# Replacements in an Antibody Fv Against a Transglycosylase Site

One glutamate stands out on this target. It sits on a helix, carries a negative charge, and meets the starting antibody twice: an arginine pairs with its charge while a phenylalanine packs beside it. Around it lie tyrosine, histidine, leucines and several lysines, and a nearby stretch of strand adds another, partly greasy surface.

The target is a transglycosylase, possibly one domain of it. Every structure and binding outcome here is a computed inference, not an experimental observation.

Target sequence: MKVTCKEGCNKEFTISRLKAKRLRDGIEKNYFTCPYCSKEYVSYYTDAAIRKEQKRLLNIEKKHEQTRKLELKEQYKRKYKMVFADIVKASDDLKARIESHANR

Starting design, VH and VL: VH: EVQLVESGGGLVQPGGSLRLSCAASGFSIDFYFIHWVRQAPGKGLEWVASILPIDDQISYADSVKGRFTISADTSKNTAYLQMNSLRAEDTAVYYCARSRPYHLGDGLAGAFDYWGQGTLVTVSS VL: DIQMTQSPSSLSASVGDRVTITCRASQSIGNLLAWYQQKPGSAPSLLIYSATLLLSGVPSRFSGSRSGTDFTLTISSLQPEDFATYYCQQTSYSPPYTFGQGTKVEIK

Numbering runs sequentially along each chain, so it may differ from standard antibody schemes.

The glutamate is target Glu61. In the starting design, VH Arg100 forms a salt bridge with it and VH Phe31 packs on it. VH Asp30 pairs with target Lys77, VH Leu104 packs on target Leu57 and Phe84, and VL covers the strand side more lightly. Each mutant below is compared with the incumbent, the best design so far.

## VH F31L

Phe31, in CDR-H1, packs on target Glu61, His64 and Tyr80. Can leucine, greasy but not aromatic, take over?

Result: Predicted affinity is far lower, and the incumbent stays. The model finds no placement of Leu31 that can be trusted, so new contacts can't be read. The likely reason is the loss of the aromatic ring, which leucine doesn't replace.

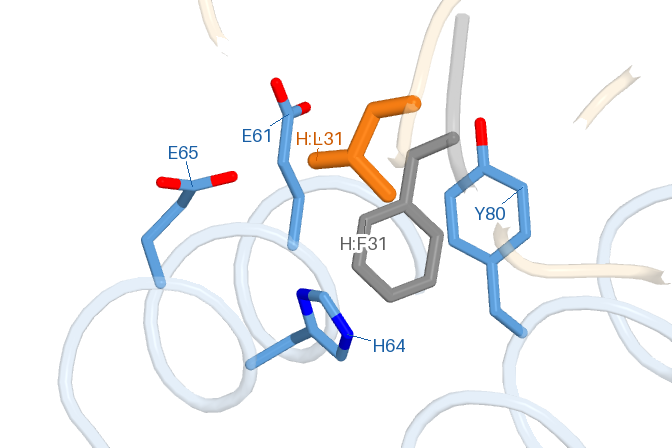
Close-up of VH F31L, with the old side chain in gray, the new one in orange and target Glu61, His64, Glu65 and Tyr80 in blue. In every panel, a dashed line is a polar contact in that particular model; the text goes by what most predictions agree on, which may be fewer bonds.

## VH S28R

Ser28, also in CDR-H1, only brushes target His64 and Glu65. Does a long, positively charged side chain find a use here?

Result: This mutant is a poorer predicted binder than the incumbent, which is kept. The pose is too uncertain to show what Arg28 touches. An acidic neighbor is evidently not enough; the added bulk may be hard to accommodate.

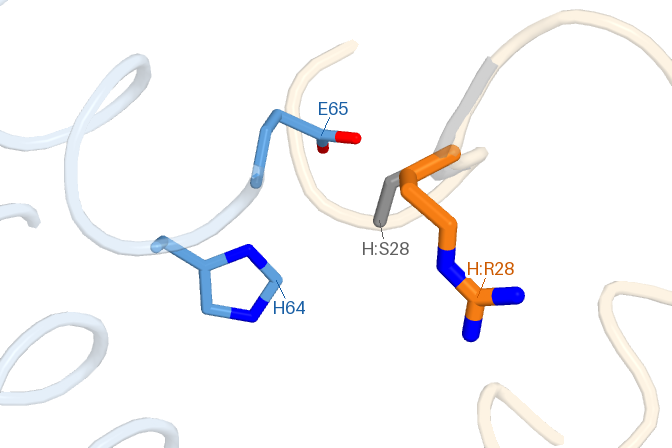
Close-up of VH S28R, laid onto the earlier design's pose, with target His64 and Glu65.

## VH H103G

His103, in CDR-H3, hydrogen-bonds through its backbone to target Gln54, and its side chain packs on target Val88. What if the side chain is removed but a backbone remains?

Result: Predicted affinity is lower, so His103 stays. No reliable pose shows whether the backbone bond survives. Glycine cannot supply the side-chain packing on Val88, which probably accounts for part of the loss.

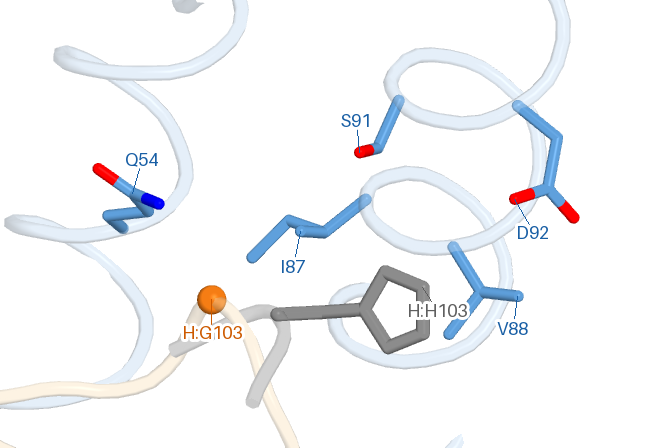
Close-up of VH H103G, laid onto the earlier design's pose, with target Gln54, Ile87, Val88, Ser91 and Asp92.

## VH D30Y, VH I54T and VL T52W

Three replacements arrive together. VH Asp30 (CDR-H1) packs on target Lys77 and forms a salt bridge with it; VH Ile54 (CDR-H2) packs on Lys77 and Tyr80; VL Thr52 (CDR-L2) packs on Met1. Can new aromatic surface make up for a lost charge pair?

Result: The mutant is a far better predicted binder and becomes the incumbent with all three replacements. The pose shifts. Tyr30 packs on Lys77 and hydrogen-bonds to its backbone, Thr54 packs on Tyr80, Lys81 and Phe84, and Trp52 packs on Val3, Phe32 and Tyr41. Elsewhere, VL Asn31 now bonds to the backbone of target Ser43, VL Leu53 packs on Met1, and VL Ser65 packs on Lys6. Broader aromatic contact is a plausible reason, but the gain can't be divided among the three.

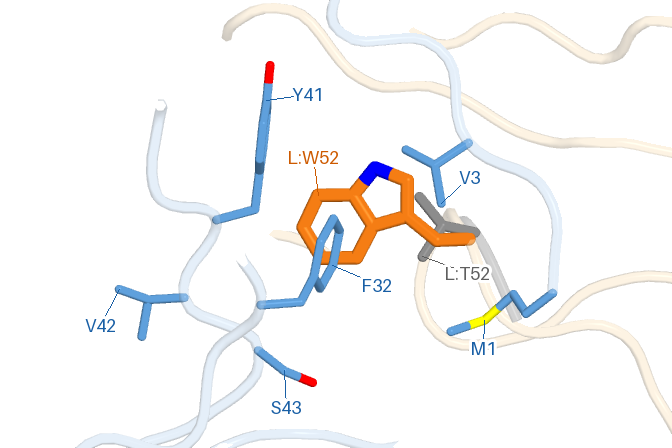
Close-up of VL T52W, with the old binder laid onto the new pose and target Met1, Val3, Phe32, Tyr41, Val42 and Ser43.

## VH F31K

Phe31 still packs on target Glu61, His64 and Tyr80. Could lysine do better by offering a positive charge to Glu61?

Result: No; predicted affinity is far lower and the incumbent stands. The model gives no dependable position for Lys31. As with leucine, the aromatic ring is gone, and a charge suited to Glu61 doesn't appear to compensate.

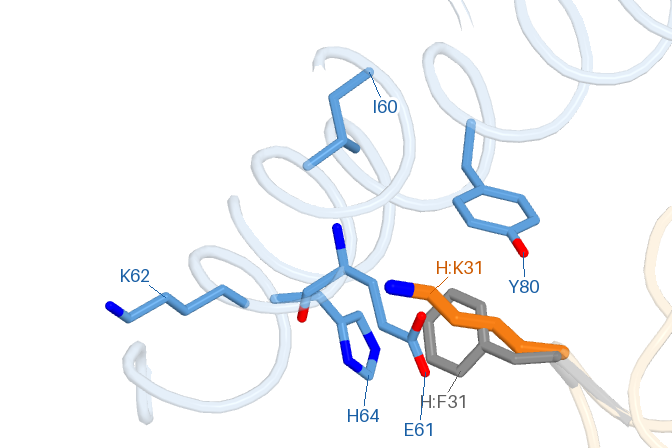
Close-up of VH F31K, laid onto the earlier design's pose, with target Ile60, Glu61, Lys62, His64 and Tyr80.

## VH L104F, VL W52Y and VL L54I

VH Leu104 (CDR-H3) packs on target Leu57 and Phe84. In CDR-L2, VL Trp52 packs on Val3, Phe32 and Tyr41, while VL Leu54 just reaches Met1. Are a larger ring in VH and a smaller one in VL a good exchange?

Result: The trio is a poorer predicted binder, and none of it is carried forward. Phe104 keeps Leu57 but not Phe84. Tyr52 contacts Glu7 and Tyr41, with a hydrogen bond to Glu7, but leaves Val3 and Phe32; Ile54 reaches Lys2. VL Arg18 also gives up its salt bridge with target Glu12 and lies near Lys6, a like charge. These losses may outweigh the gains, though no single replacement can be blamed.

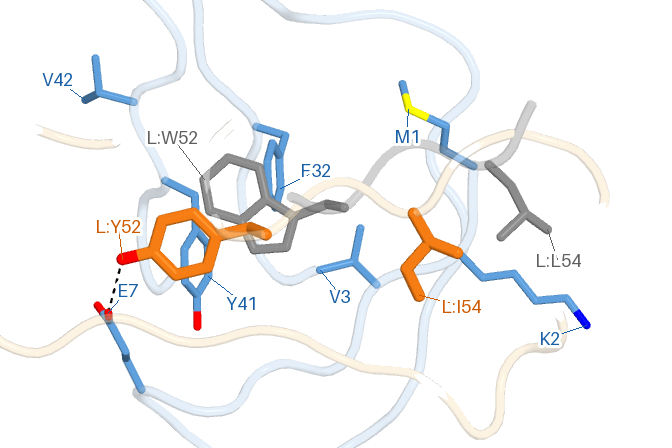
Close-up of VL W52Y and L54I, with target Met1, Lys2, Val3, Glu7, Phe32, Tyr41 and Val42.

## VH F31S

Serine is small and polar, whereas Phe31 packs on target Glu61, His64 and Tyr80. Does the site tolerate a side chain this short?

Result: Predicted affinity is far lower; Phe31 remains. The antibody adopts a different pose, in which Ser31 has no lasting contact with the target. Serine lacks the aromatic surface that holds this patch, which probably contributes.

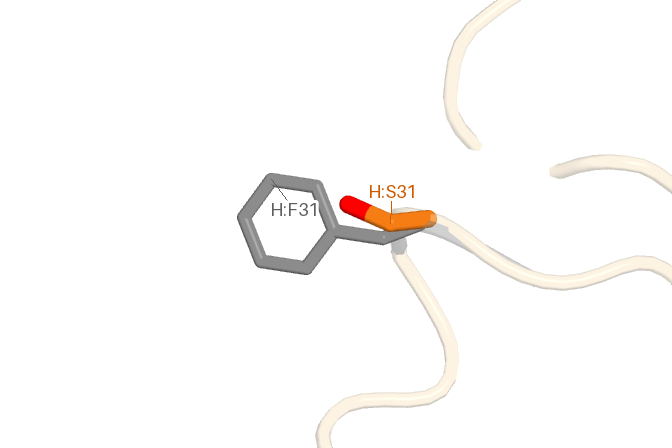
Close-up of VH F31S, with the old binder laid onto the new pose and no target residue close enough to be drawn.

## VH F31T, VH L52I and VL L53M

VH Phe31 keeps its contacts with target Glu61, His64 and Tyr80; VH Leu52 (CDR-H2) packs on Phe84; VL Leu53 (CDR-L2) packs on Met1. How does the interface respond when all three change?

Result: The combination is a far poorer predicted binder, and the incumbent holds. No trustworthy pose emerges for any of the new side chains. Losing the ring at position 31 is a likely contributor, but the effects of Ile52 and Met53 can't be separated from it.

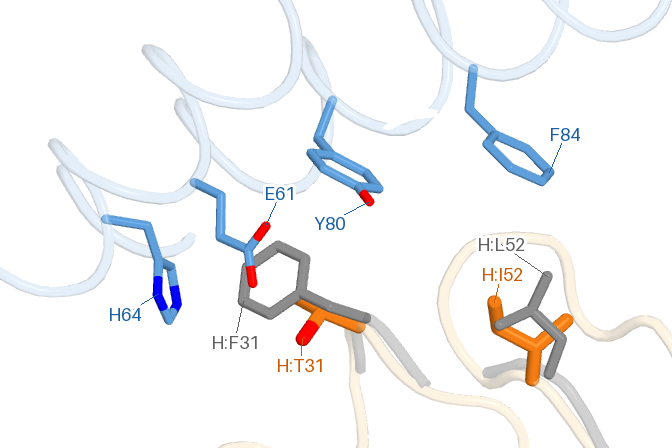
Close-up of VH F31T and L52I, laid onto the earlier design's pose, with target Glu61, His64, Tyr80 and Phe84.

## VH Y30W, VH T54D and VH G105I

Tyr30 packs on target Lys77 and hydrogen-bonds to its backbone. Thr54 packs on Tyr80, Lys81 and Phe84. Gly105, in CDR-H3, merely grazes Gln54. Do a larger ring, an acid near lysines and a bulky residue in the loop work together?

Result: Predicted affinity is far lower, and all three replacements are dropped. The pose is too unsure to reveal their contacts. Added bulk at Gly105 might disturb the loop, but the bundle leaves the cause open.

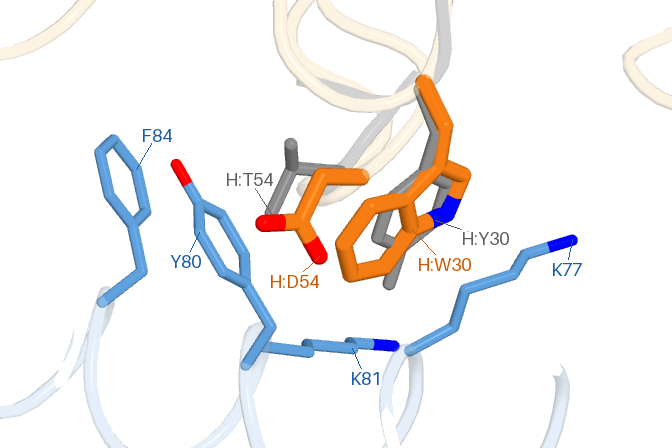
Close-up of VH Y30W and T54D, laid onto the earlier design's pose, with target Lys77, Tyr80, Lys81 and Phe84.

## VH R100V

Arg100, in CDR-H3, forms the salt bridge with target Glu61. Is that charge needed, or will a compact greasy residue do?

Result: The valine mutant is a poorer predicted binder, so Arg100 stays. Val100 holds no steady contact. VH Tyr32 partly fills in, packing on Glu61 and hydrogen-bonding to it, and VL Ser50 bonds to Ser43, but VH Leu104 loses Phe84. Valine has no charge to pair with Glu61, the simplest explanation.

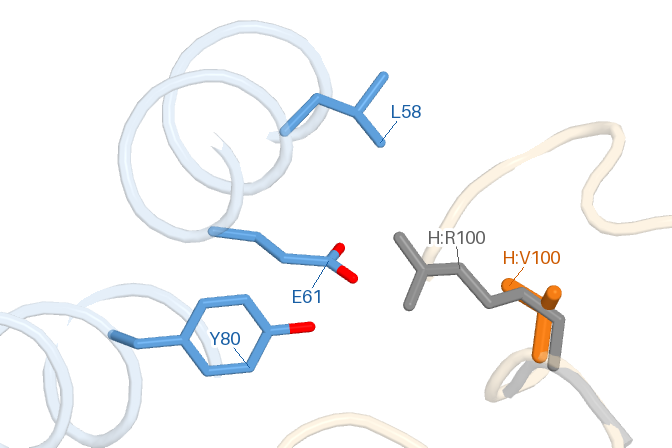
Close-up of VH R100V, with target Leu58, Glu61 and Tyr80.

## VL L53F

VL Leu53, beside Trp52 in CDR-L2, packs on target Met1. Does an aromatic ring suit this strand side better than leucine?

Result: Yes, predicted affinity is higher, and Phe53 joins the incumbent. The new side chain packs on Met1, Ile15, Leu18 and Ser43, while VL Ser65 gains a hydrogen bond to the backbone of Thr4. The larger greasy surface probably helps, and here the replacement stands alone, so the gain belongs to it.

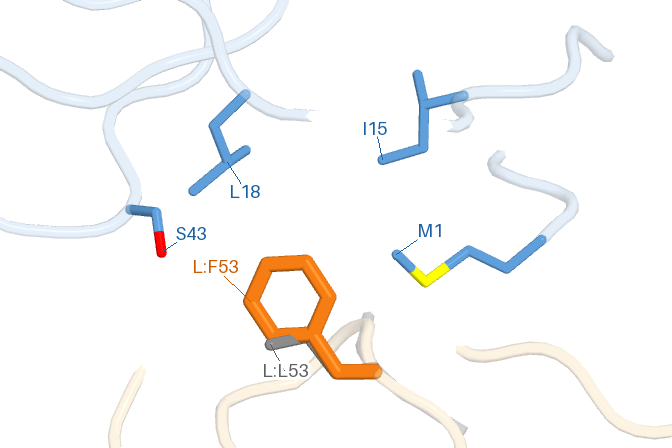
Close-up of VL L53F, with target Met1, Ile15, Leu18 and Ser43.

## VH Y30D, VH H103I and VL F53L

Two replacements restore starting residues, Asp30 and Leu53; the third is new. Tyr30 engages target Lys77, His103 bonds to Gln54 through its backbone and packs on Val88, and Phe53 packs on Met1, Ile15, Leu18 and Ser43. Can the interface spare these side chains?

Result: The mutant is a far poorer predicted binder, and the incumbent is unchanged. No reliable pose shows the new contacts. Giving up Phe53's broad greasy surface fits the direction of the result, but the shares of Asp30 and Ile103 are unknown.

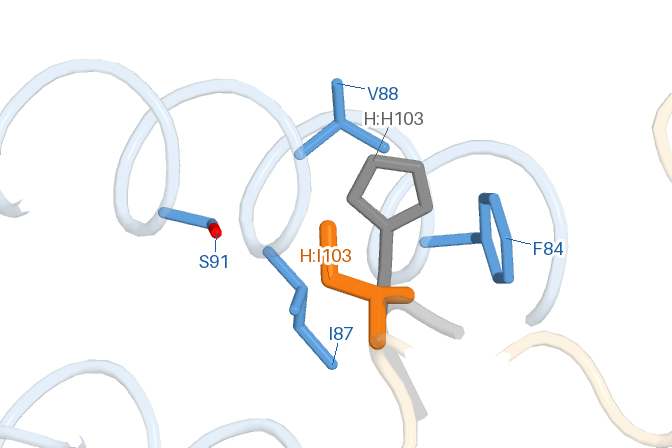
Close-up of VH H103I, with target Phe84, Ile87, Val88 and Ser91.

## VH L104R, VL S50E and VL Y93L

VH Leu104 packs on target Leu57 and Phe84, VL Ser50 (CDR-L2) lightly meets Ser43, and VL Tyr93 (CDR-L3) packs on Lys95. Would a second arginine near Glu61 strengthen the site?

Result: Predicted affinity is lower, and the incumbent remains. Arg104 does form a salt bridge with Glu61, bonds to Tyr80 and packs on Leu57 and Leu58. Yet Arg100 loses its own bridge to Glu61, and neither Glu50 nor Leu93 keeps a steady contact. One charge pair seems to have been swapped for another, with Phe84 left uncovered by residue 104.

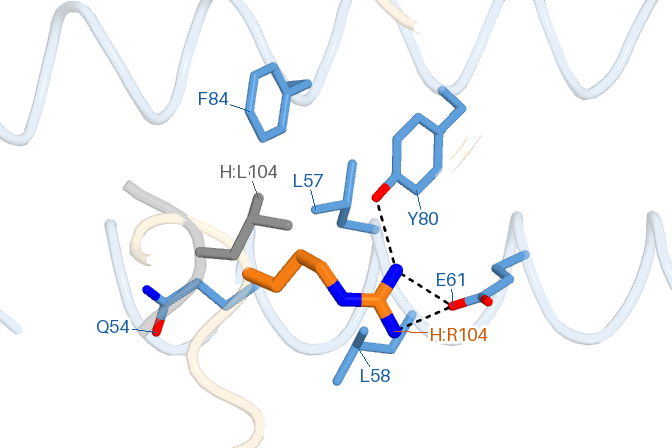
Close-up of VH L104R, with target Gln54, Leu57, Leu58, Glu61, Tyr80 and Phe84.

## VH L104S, VL S50Y and VL W52I

Leu104 packs on target Leu57 and Phe84, Ser50 is close to Ser43, and Trp52 packs on Val3, Phe32, Tyr41 and Val42. Can a tyrosine at 50 offset two smaller neighbors?

Result: It doesn't; this is a far poorer predicted binder and is set aside. Tyr50 packs on Ser43 and Tyr44 and bonds to the Ser43 backbone, but Ile52 retains only Phe32, and Ser104 has only faint contacts. Lost greasy and aromatic surface is the probable reason, shared in unknown proportions.

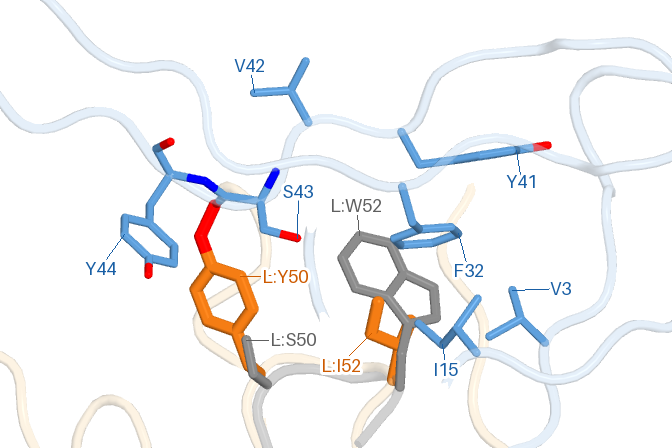
Close-up of VL W52I and S50Y, with target Val3, Ile15, Phe32, Tyr41, Val42, Ser43 and Tyr44.

## VH R100L

Arg100 pairs with target Glu61. Does leucine, larger than valine, fare any differently?

Result: Predicted affinity is far lower, and Arg100 is retained. Leu100 makes no lasting contact, and VH Asp106 moves from Leu58 to Tyr44. Like valine, leucine cannot pair with Glu61's charge.

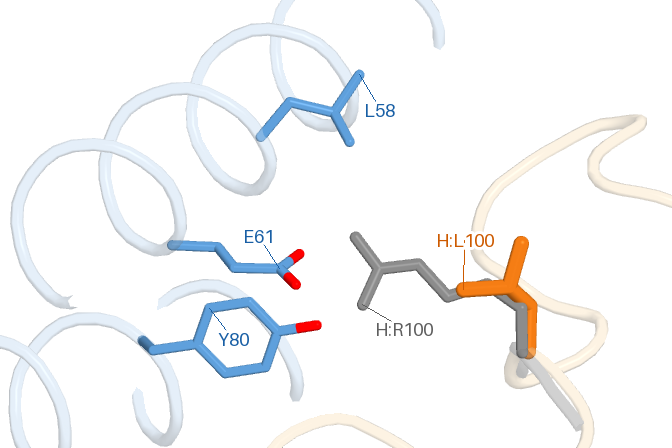
Close-up of VH R100L, with target Leu58, Glu61 and Tyr80.

## VH Y30K, VH L104E and VH G105A

Tyr30 packs on target Lys77 and bonds to its backbone, Leu104 packs on Leu57 and Phe84, and Gly105 scarcely meets Gln54. What happens when two of these become charged and the third gains a methyl group?

Result: The mutant is a far poorer predicted binder; the incumbent stays. Its pose can't be trusted in detail. Lys30 would bring a like charge toward Lys77, and Glu104 would put an acid where greasy contact was, so either could hurt.

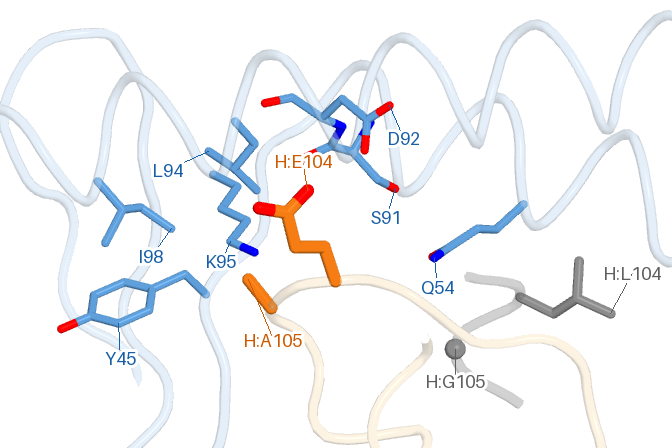
Close-up of VH L104E and G105A, laid onto the earlier design's pose, with target Tyr45, Gln54, Ser91, Asp92, Leu94, Lys95 and Ile98.

## VH T54M

Thr54, in CDR-H2, packs on target Tyr80, Lys81 and Phe84. Will a longer, greasier side chain grip them more firmly?

Result: Predicted affinity is far lower, and Thr54 is kept. Met54 touches the same three residues. VH Tyr32 gains a hydrogen bond to Glu61, while VH Thr74 loses one to Lys77 and VL Ser65 loses one to the Thr4 backbone. These modest changes don't fully explain so large a drop.

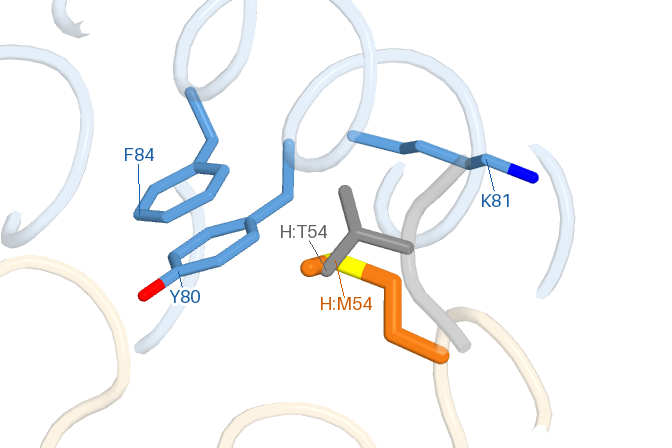
Close-up of VH T54M, with target Tyr80, Lys81 and Phe84.

## VH T54R, VH L104M and VL L54Y

Thr54 packs on target Tyr80, Lys81 and Phe84, Leu104 on Leu57 and Phe84, and VL Leu54 slightly meets Met1. Do three longer side chains extend the interface?

Result: They make a far poorer predicted binder, and the incumbent is retained. No dependable pose is available. Arg54 would place a positive charge near Lys81, a possible penalty, but the three effects remain entangled.

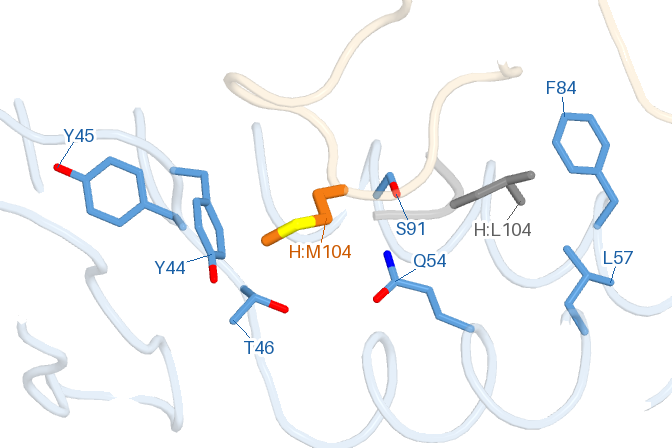
Close-up of VH L104M, laid onto the earlier design's pose, with target Tyr44, Tyr45, Thr46, Gln54, Leu57, Phe84 and Ser91.

## The Final Design

The overall best is the incumbent carrying VH D30Y and I54T with VL T52W and L53F. It is a far better predicted binder than the starting design, and its modelled interface is confident.

Final design, VH and VL: VH: EVQLVESGGGLVQPGGSLRLSCAASGFSIYFYFIHWVRQAPGKGLEWVASILPTDDQISYADSVKGRFTISADTSKNTAYLQMNSLRAEDTAVYYCARSRPYHLGDGLAGAFDYWGQGTLVTVSS VL: DIQMTQSPSSLSASVGDRVTITCRASQSIGNLLAWYQQKPGSAPSLLIYSAWFLLSGVPSRFSGSRSGTDFTLTISSLQPEDFATYYCQQTSYSPPYTFGQGTKVEIK

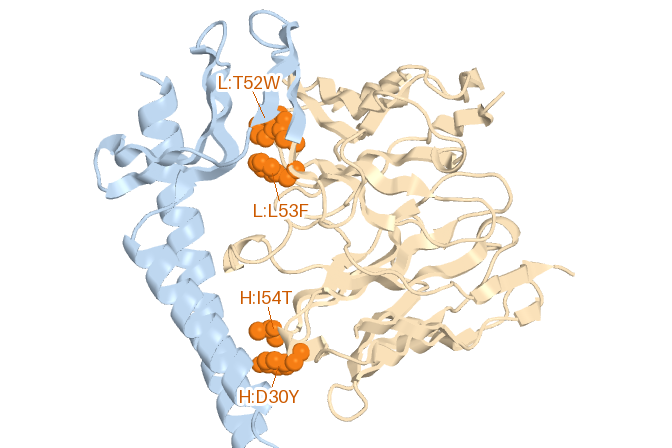
The whole final complex, with the target in pale blue, the binder in pale orange and the side chains that differ from the start as orange spheres.

## What This Target Wants From a Binder

The predictions favor an aromatic residue at VH 31, against target Glu61, His64 and Tyr80: leucine, lysine and serine each fail alone, and threonine fails in company. They also favor a positive charge at VH 100 to pair with Glu61, since valine and leucine both lower predicted affinity.

On the strand side, VL 53 favors phenylalanine over leucine, as a single replacement shows. Tryptophan at VL 52 belongs to the best design, and tyrosine and isoleucine appear only in weaker predicted combinations, so its own value is likely but unproven. The same caution covers VH Tyr30.

At VH 54, threonine is favored over methionine even though the contacts look alike; aspartate and arginine were tested only in bundles. VH His103 is worth keeping over glycine. Leucine at VH 104 is a sensible default, although every alternative there came with other changes.

What to avoid, on these predictions, is trading the ring at VH 31 for charge or small size, removing the charge at VH 100, or placing arginine at VH 28. The roles of VH 52 and 105 and VL 50, 54 and 93 remain unresolved.